# Side-chain swaps in a minibinder for shikimate kinase

A phenylalanine stands on a helix of shikimate kinase from Bacillota, its greasy ring close to a cluster of acidic side chains. This mixed surface is part of the site addressed by a three-helix minibinder of 63 residues. All structures and binding effects described here come from computer prediction, not from experiments.

Target sequence: MKIILIGMMGSAKSTVGRLLAAQLHCPLLDLDNMIEEQCQQAIYEIFAERGEGYFRQLEAAAMLKLAAQAGPAVISLGGGAILNSTAMDVLKDTGRVIYLRATPAHLAKRLAYSAEKRPLLLDAPDQLARLTDILALRRHIYEHYAHLILDSDNKNSAALAAEILQWCSSADALS

Starting binder: MDEEFIRELKEALRVVRSEFMLIYVLDRFMEEFDDLSEEGRRQFVEALLERLKRLEEIVRREQ

Predicted structure:
């Protein structure tokens, strides 16, 4: 059974993923890193040279490879992977999808603090609000795929990992 | 160093033409945001806000 972590930046996916993999003695597989290693390019370089559509095809193919791999793993997905619905449906069936839910408003607050003392950025409140809108539109898709939703604001990564492990122990009794 | 990180961030943001691309760039670069100096964080936000404004203009023109 795989544990599949989804969520936006700032949701602690990377740290929680490392803790889970260590406690379960299984690999941690980061989808974005796998794509970058396969192509020997950063994702933004792939965007520049080949475009978004090509990257989405690479991402879907990598997700299907992960679904076909035998054995337990902790998988961390990039923020756009949930938009690959066919590949996500296949991958979801191999395990449990955990949504680490961070709020866009919390992210915007962190960024707003750093912009506060720059008068030439008078557009900052509007642009930060636009960013929160962009991020908020994906929440319903994360919730659609999730078997478990955990609010990650104000929780440390060890507590989140412990909650996931406890939940998986209960779910394993039913499977 | 902040300087090399910010240079890479600006290069990545320069290719962002959609909300989809923006999410991936932020996924990569936000991991180290809190590790930056105060000036590095300000430069991060300036670059991001400038790109958000540009992205809005790109979307409006293509409608």
């Amino acid at each position: 059974m795989k544990i599949i972590l989804i969520g936006m930046m700032g949701s602690a996916k990377s740290t929680v993923g490392r803790l889970l993999a260590a406690q379960l003695h299984c690999p941690l597989l980061d989808l974005d890193n796998m794509i970058e290693e396969q192509c020997q390019q950063a994702i933004y370089e792939i965007f520049a040279e080949r475009g978004e559509g090509y990257f989405r095809q690479l991402e879907a193919a990598a997700m299907l490879k992960l679904a076909a791999q035998a054995g337990p793993a902790v998988i961390s997905l990039g923020g756009g992977a949930i938009l690959n619905s066919t590949a996500m449906d296949v991958l979801k069936d191999t395990g449990r999808v955990i949504y680490l839910r961070a709020t866009p408003a919390h992210l915007a607050k962190r960024l707003a603090y750093s912009a506060e003392k720059r008068p030439l950025l008078l557009d900052a409140p509007d642009q930060l609000a636009r960013l929160t809108d962009i991020l908020a539109l994906r929440r319903h898709i994360y919730e659609h795929y999730a078997h478990l939703i955990l609010d990650s604001d104000n929780k440390n990564s060890a507590a989140l990992a412990a909650e996931i492990l406890q939940w998986c122990s209960s779910a394993d009794a039913l499977s | 160093m902040d300087e090399e990180f910010i240079r890479e961030l600006k290069e990545a943001l320069r290719v962002v033409r959609s909300e989809f691309m923006l999410i991936y760039v932020l996924d990569r670069f936000m991991e180290e945001f809190d590790d930056l100096s105060e000036e590095g964080r300000r430069q991060f936000v300036e670059a991001l806000l400038e790109r958000l404004k540009r992205l809005e203009e790109i979307v409006r023109r293509e409608q």

The phenylalanine is target Phe47. The binder's first helix lies against target Tyr44, its second runs from Phe47 past Met9, and its third meets the stretch from Leu111 to Gln127 and Leu128. Every swap is made in the binder, on the best design so far.

## 1. Leu26 to Lys, Asp34 to Glu

Both positions are on the second helix, where Leu26 rests on target Met9 and Asp34 forms a salt bridge with target Arg110. The result is a large predicted loss, with no reliable placement of the binder. A charge in a greasy spot is a plausible cause, but the longer acid may contribute.

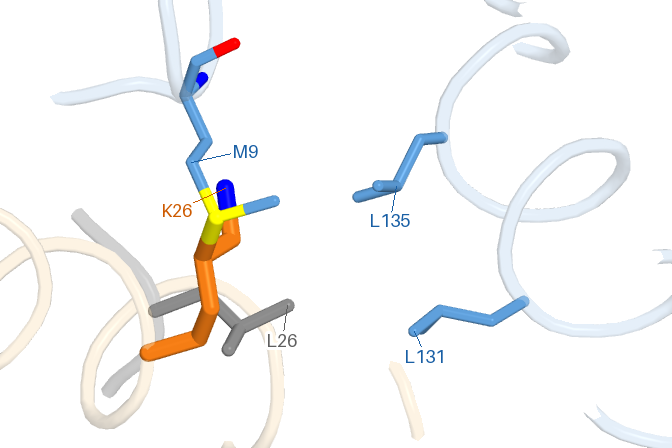
Leu26 to Lys near target Met9, Leu131 and Leu135, with the old side chain gray, the new one orange and target residues blue. Each close-up shows one of several predicted models, with close polar atoms joined by dashes; the text goes by what most predictions agree on, which may be fewer bonds.

## 2. Glu8 to Asn, Leu26 to Gln

Glu8, on the first helix, leans on target Tyr44, while Leu26 covers target Met9. This variant is much less likely to bind, by the model. Asn8 has no lasting partner, and Gln26 only grazes target Met8, Leu131 and Leu135. Those neighbors probably prefer a nonpolar residue at 26, although neither variant tests that position alone.

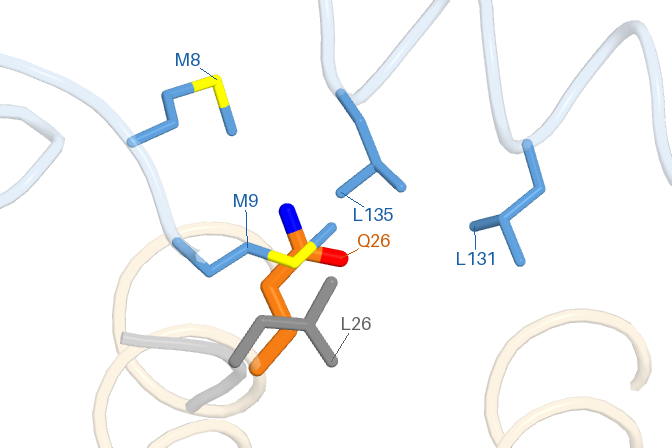
Leu26 to Gln beside target Met8, Met9, Leu131 and Leu135.

## 3. Ala12 to Lys

The small Ala12 of the first helix sits against target Tyr44. Lysine here is predicted to weaken binding sharply. It still touches the ring, while the distant third helix loses polar links to target Arg118 and Gln127. The long side chain may shift the whole binder, but the local contacts do not explain the loss.

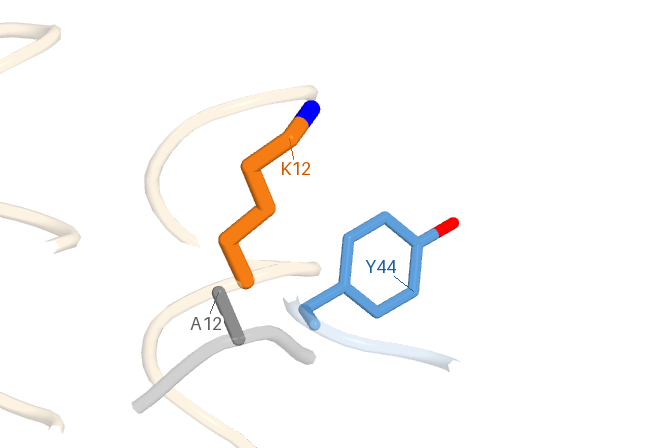
Ala12 to Lys next to target Tyr44.

## 4. Ile23 to Val

Ile23, on the second helix, touches target Gly79, Leu135 and Arg138. Predicted binding hardly changes, and isoleucine stays. Valine gives up Leu135 but keeps the other partners, suggesting that the extra carbon matters little.

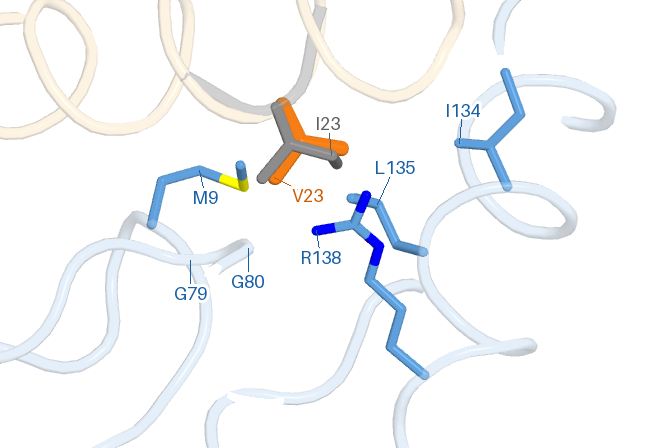
Ile23 to Val among target Met9, Gly79, Gly80, Ile134, Leu135 and Arg138.

## 5. Asp27 to Ser, Glu46 to Tyr

Asp27 hydrogen-bonds to the backbone of target Gly79, near the like charge of target Asp32. On the third helix, Glu46 pairs with target Arg118 and touches target Leu121. The model predicts a loss. Ser27 merely brushes Met9 and Gly79 of the target, and Tyr46 keeps Leu121 without the salt bridge. Either missing polar link could be responsible.

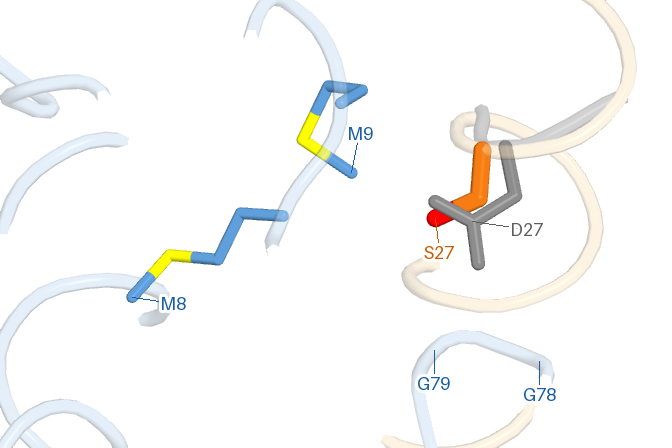
Asp27 to Ser near target Met8, Met9, Gly78 and Gly79.

## 6. Glu19 to Asp, Tyr24 to Lys

On the second helix, Glu19 pairs with target Arg130 and touches target Ile134. Tyr24 lies among target Asp32, Ile43, Phe47 and Phe55, hydrogen-bonding to Glu59 and the backbone of Gly80 and Ala81. The pair is predicted to strengthen binding, and both swaps are carried forward.

Lys24 forms salt bridges with target Asp32 and Glu59, while its carbon chain lies along the phenylalanines. Asp19 keeps Ile134 but lacks the salt bridge in this structure. A greasy stalk with a positive tip seems well matched to this aromatic, acidic pocket, though the credit cannot be separated from Asp19.

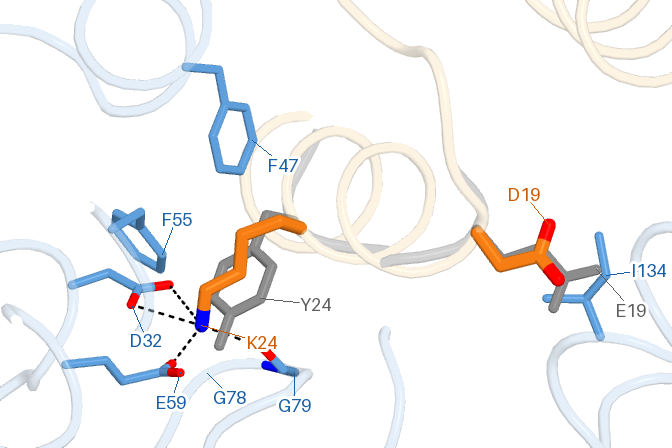
Tyr24 to Lys and Glu19 to Asp, with target Asp32, Phe47, Phe55, Glu59, Gly78, Gly79 and Ile134.

## 7. Glu31 to Tyr, Glu56 to His

Glu31, on the second helix, hydrogen-bonds to target Ser14. Glu56, on the third, does the same with target Gln127 and touches target Arg130. By the model, the variant is less likely to bind. Tyr31 finds no regular partner and His56 retains only Arg130, so the lost hydrogen bonds or negative charges may be the cost.

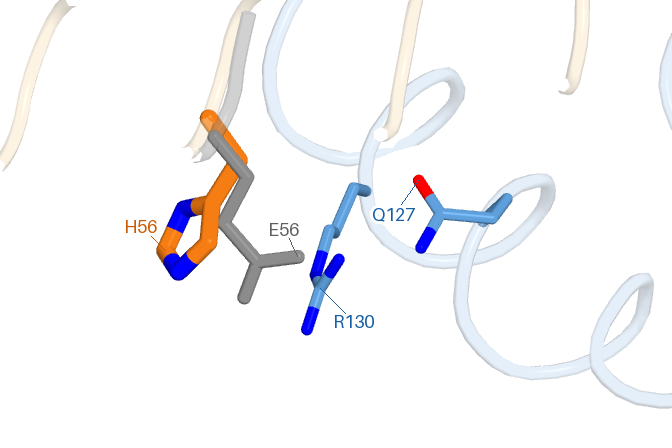
Glu56 to His beside target Gln127 and Arg130.

## 8. Glu8 to Thr

Glu8 lies against target Tyr44. Threonine brings a predicted gain and joins the best design so far. It keeps the ring contact, binder Glu11 now reaches Tyr44 too, and binder Glu38 pairs with target Lys117. A compact side chain may let the first helix settle more comfortably.

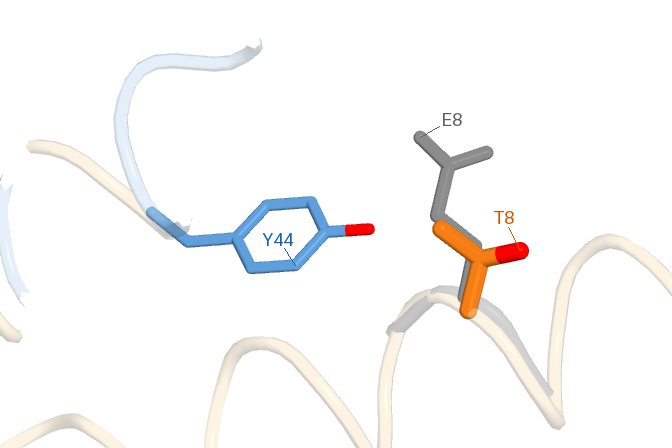
Glu8 to Thr against target Tyr44.

## 9. Glu39 to Asp

Near the start of the third helix, Glu39 forms a salt bridge with target Arg118. The swap leaves predicted binding about level and is not kept. The shorter acid holds no consistent contact, which suggests that this bridge is dispensable.

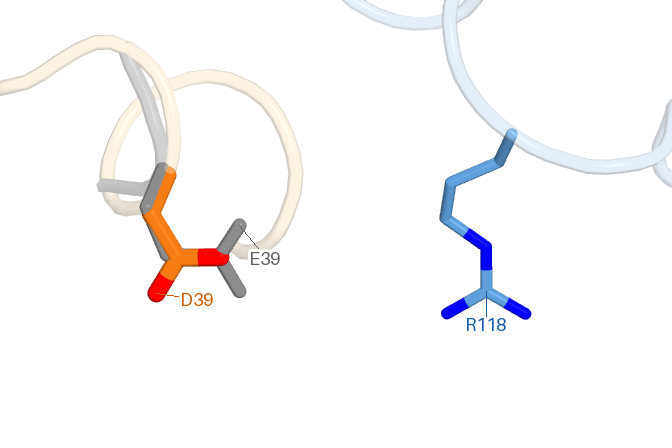
Glu39 to Asp near target Arg118.

## 10. Ile23 to Leu

Ile23 now rests on target Ile134, Leu135 and Arg138. The model sees little difference, so isoleucine remains. Leucine keeps these partners and adds target Met9. Together with the valine result, this suggests that the position tolerates various branched, nonpolar shapes.

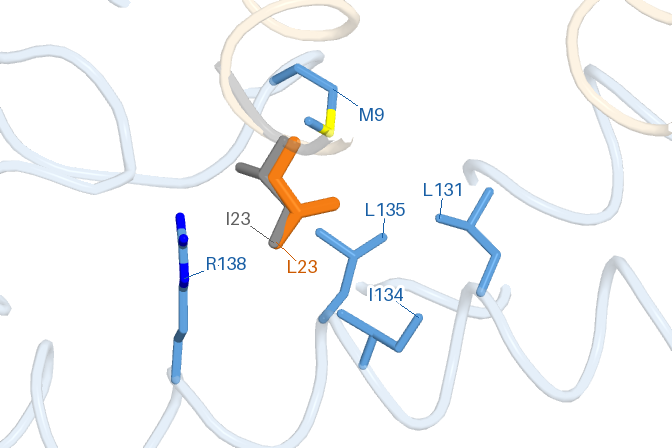
Ile23 to Leu among target Met9, Leu131, Ile134, Leu135 and Arg138.

## 11. Ser18 to Ala

Ser18, in the loop between the first two helices, hydrogen-bonds to target Glu52. With alanine the binder is far less likely to bind, by the model, and has no dependable position on the target. Only a hydroxyl is removed. It probably anchors the loop to Glu52 and may also cap the start of the second helix.

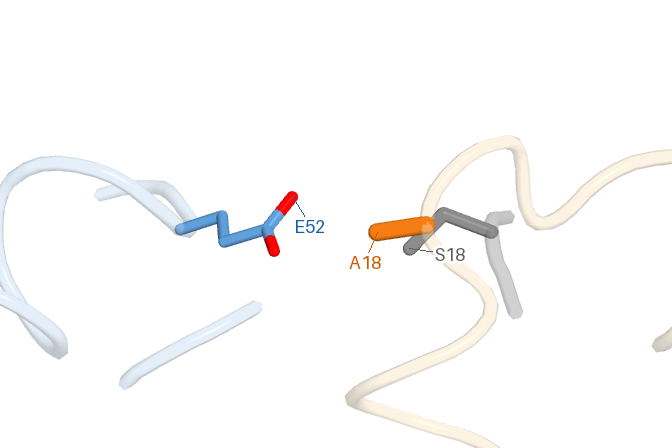
Ser18 to Ala beside target Glu52.

## 12. Asp27 to Glu, Arg42 to Ala

Asp27 now pairs with target Lys13, still bonded to the Gly79 backbone and close to Asp32. Arg42, on the third helix, lies against the similarly charged target Arg118. There is no clear predicted change, and neither swap is kept. Glu27 preserves the polar links and adds target Met9 and Gly78, while Ala42 touches Arg118 without the repulsion. These apparent advantages bring no net benefit.

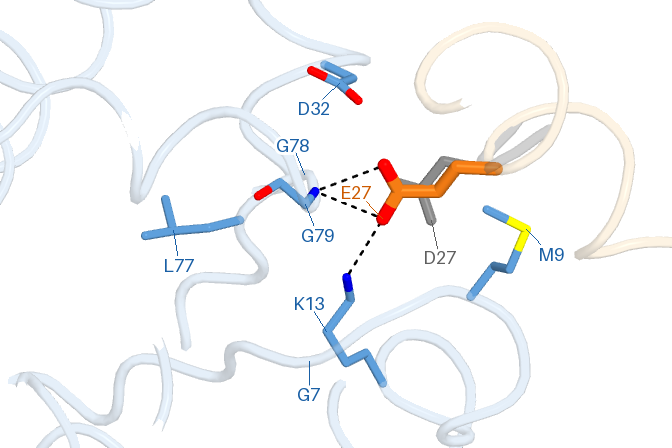
Asp27 to Glu with target Gly7, Met9, Lys13, Asp32, Leu77, Gly78 and Gly79.

## 13. Leu13 to Phe, Asp27 to Glu

Leu13, on the first helix, has no regular contact with the target, whereas Asp27 links to target Lys13 and Gly79. This variant is more likely to bind, by the model, and becomes the best design so far.

Glu27 again adds target Met9 and Gly78, and binder Val25 again reaches target Phe47. Phe13 makes no steady target contact, so any effect is probably indirect, perhaps through the binder's own packing. Since Glu27 brought no predicted gain alongside Ala42, it cannot be credited alone.

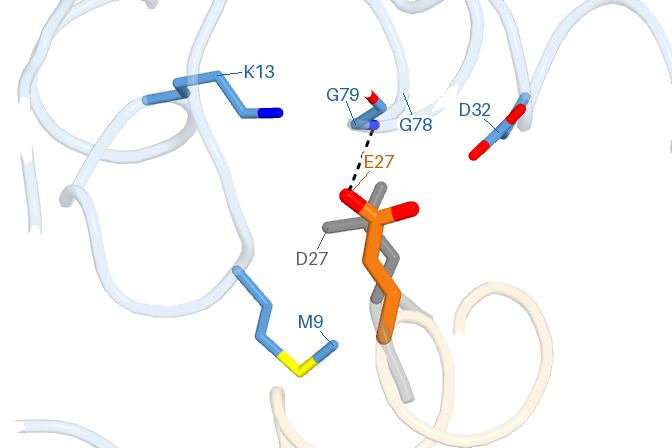
Asp27 to Glu with target Met9, Lys13, Asp32, Gly78 and Gly79.

## 14. Thr8 to Glu, Ile23 to Leu

Thr8 touches target Tyr44, and Ile23 touches target Ile134, Leu135 and Arg138. Predicted binding is essentially unchanged, and the pair is dropped. Glu8 adds a hydrogen bond to Tyr44, and Leu23 again reaches target Met9. Threonine's earlier advantage may therefore depend on the surrounding sequence.

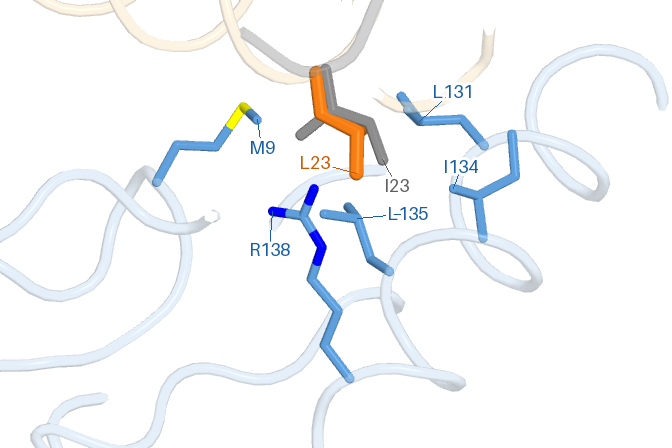
Ile23 to Leu near target Met9, Leu131, Ile134, Leu135 and Arg138.

## 15. Phe33 to Tyr, Leu49 to Val

Phe33, late in the second helix, rests on target Leu111. Leu49, on the third, meets target Ala124, Gln127 and Leu128. The prediction stays about even, so neither swap is adopted. Tyr33 adds a hydrogen bond to target Ser114, and Val49 trades Leu128 for target Asp123. The effects may be small or may cancel.

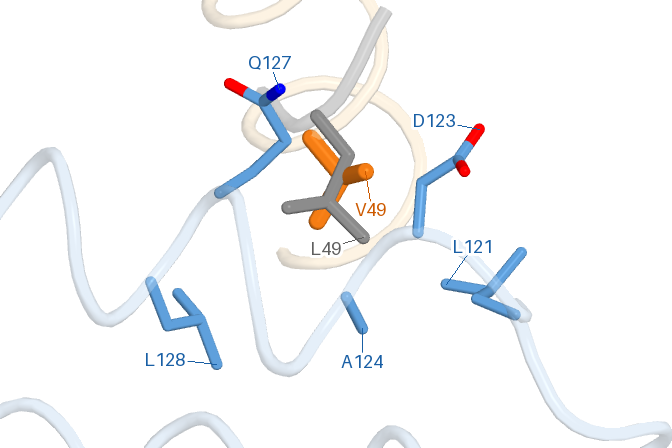
Leu49 to Val beside target Leu121, Asp123, Ala124, Gln127 and Leu128.

## 16. Val15 to Thr

Val15, late in the first helix, nestles against target Phe47 and Ala48. A large predicted loss follows. Threonine keeps Ala48 but replaces the packing on Phe47 with a hydrogen bond to its backbone. The two side chains are nearly the same shape, so the likely cost is putting a hydroxyl where a methyl was sheltered.

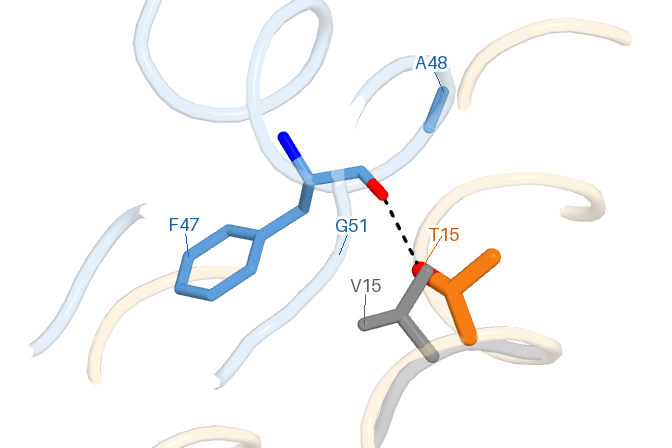
Val15 to Thr near target Phe47, Ala48 and Gly51, with the old binder laid onto the new pose.

## 17. Ser18 to Thr, Glu56 to Asp

Ser18 hydrogen-bonds to target Glu52, while Glu56 now only skims target Arg130. The variant is about as likely to bind, by the model, and is set aside. Thr18 preserves the hydrogen bond, and Asp56 forms a salt bridge with Arg130. Compared with the alanine result, this supports the hydroxyl as the important feature at 18.

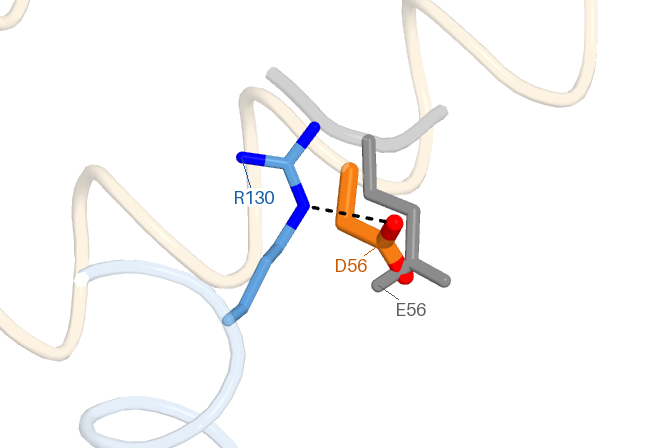
Glu56 to Asp next to target Arg130.

## 18. Met30 to Phe, Arg41 to Tyr

Met30, on the second helix, lies on target Met9 and Leu111. Arg41, on the third, lightly touches target Ser114, Ala115 and Leu120. These swaps are predicted to weaken binding. Phe30 additionally reaches target Gly10, Leu107 and Arg110, and Tyr41 just brushes Leu120. Binder Leu26 loses target Leu131, and binder Glu38 loses target Ser114 and Arg118. Either rigid ring may be displacing its neighbors.

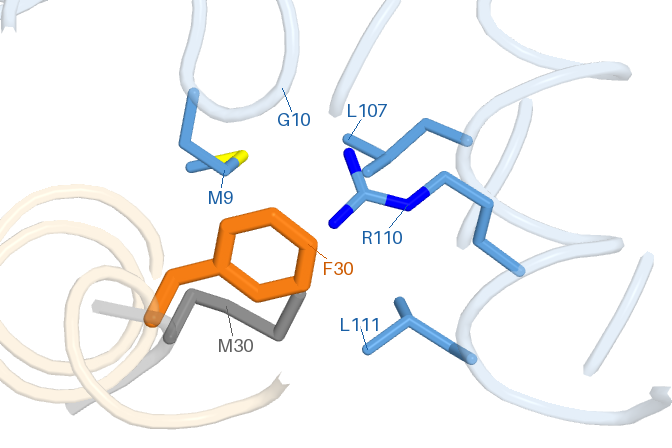
Met30 to Phe among target Met9, Gly10, Leu107, Arg110 and Leu111.

## 19. Val15 to Arg, Lys24 to Tyr

Val15 sits against target Phe47 and Ala48, and Lys24 bridges target Asp32 and Glu59. The model predicts a steep loss. Arg15 touches target Tyr44 and Ala48 but leaves Phe47. Tyr24 recovers its original hydrogen bonds at the expense of the salt bridges. Earlier variants make both swaps plausible contributors.

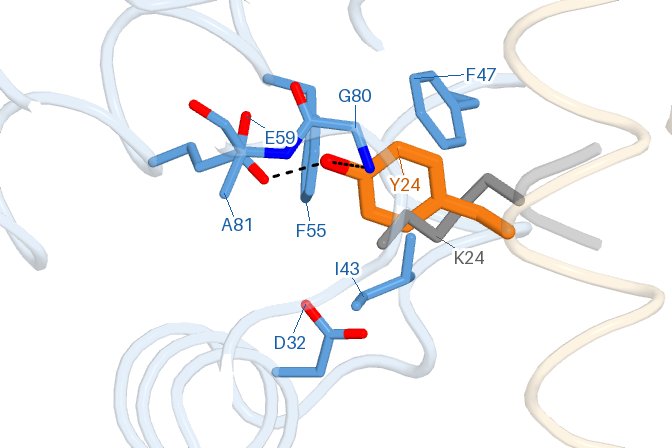
Lys24 to Tyr with target Asp32, Ile43, Phe47, Phe55, Glu59, Gly80 and Ala81.

## The final design

Variant 13 is the best overall, carrying Glu8 to Thr, Leu13 to Phe, Glu19 to Asp, Tyr24 to Lys and Asp27 to Glu. It is predicted to be far more likely to bind than the starting design, and its modelled interface is confident.

Final binder: MDEEFIRTLKEAFRVVRSDFMLIKVLERFMEEFDDLSEEGRRQFVEALLERLKRLEEIVRREQ

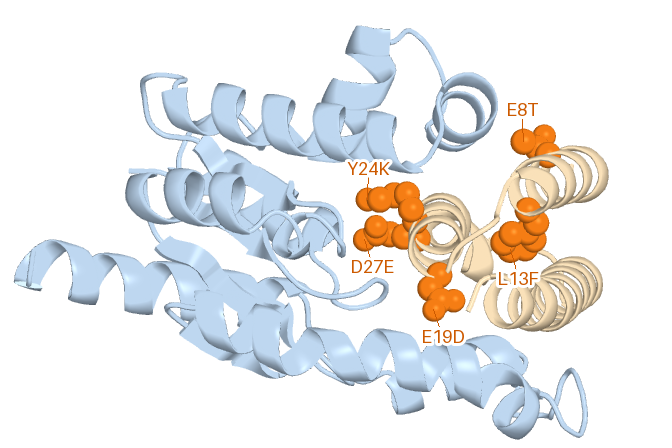
The final complex, with the target pale blue, the binder pale orange and side chains that differ from the start as orange spheres.

## What this target wants

Around target Tyr44, Phe47 and Ala48, the predictions favor compact binder residues: alanine at 12, nonpolar valine at 15 and, less consistently, threonine at 8. They favor a hydroxyl at 18 for target Glu52. The clearest things to avoid are lysine at 12, a polar group at 15 and losing that hydroxyl, each a large predicted loss on its own.

On the second helix, paired swaps point to lysine at 24 for target Asp32 and Glu59, and an acid at 27 for target Lys13 and the Gly79 backbone. They also point to leucine at 26 and flexible methionine at 30 over target Met9, rather than a polar residue at 26 or a ring at 30. Position 23 accepts valine, isoleucine or leucine.

Binder Phe20 and Met21 cover target Phe47 but are never varied, so their importance is inferred from structure alone. The third helix lays nonpolar residues at 45, 48, 49 and 52 along target leucines, and its salt bridges come and go. Overall, the predictions favor matching each patch's polarity and available space over simply adding contacts.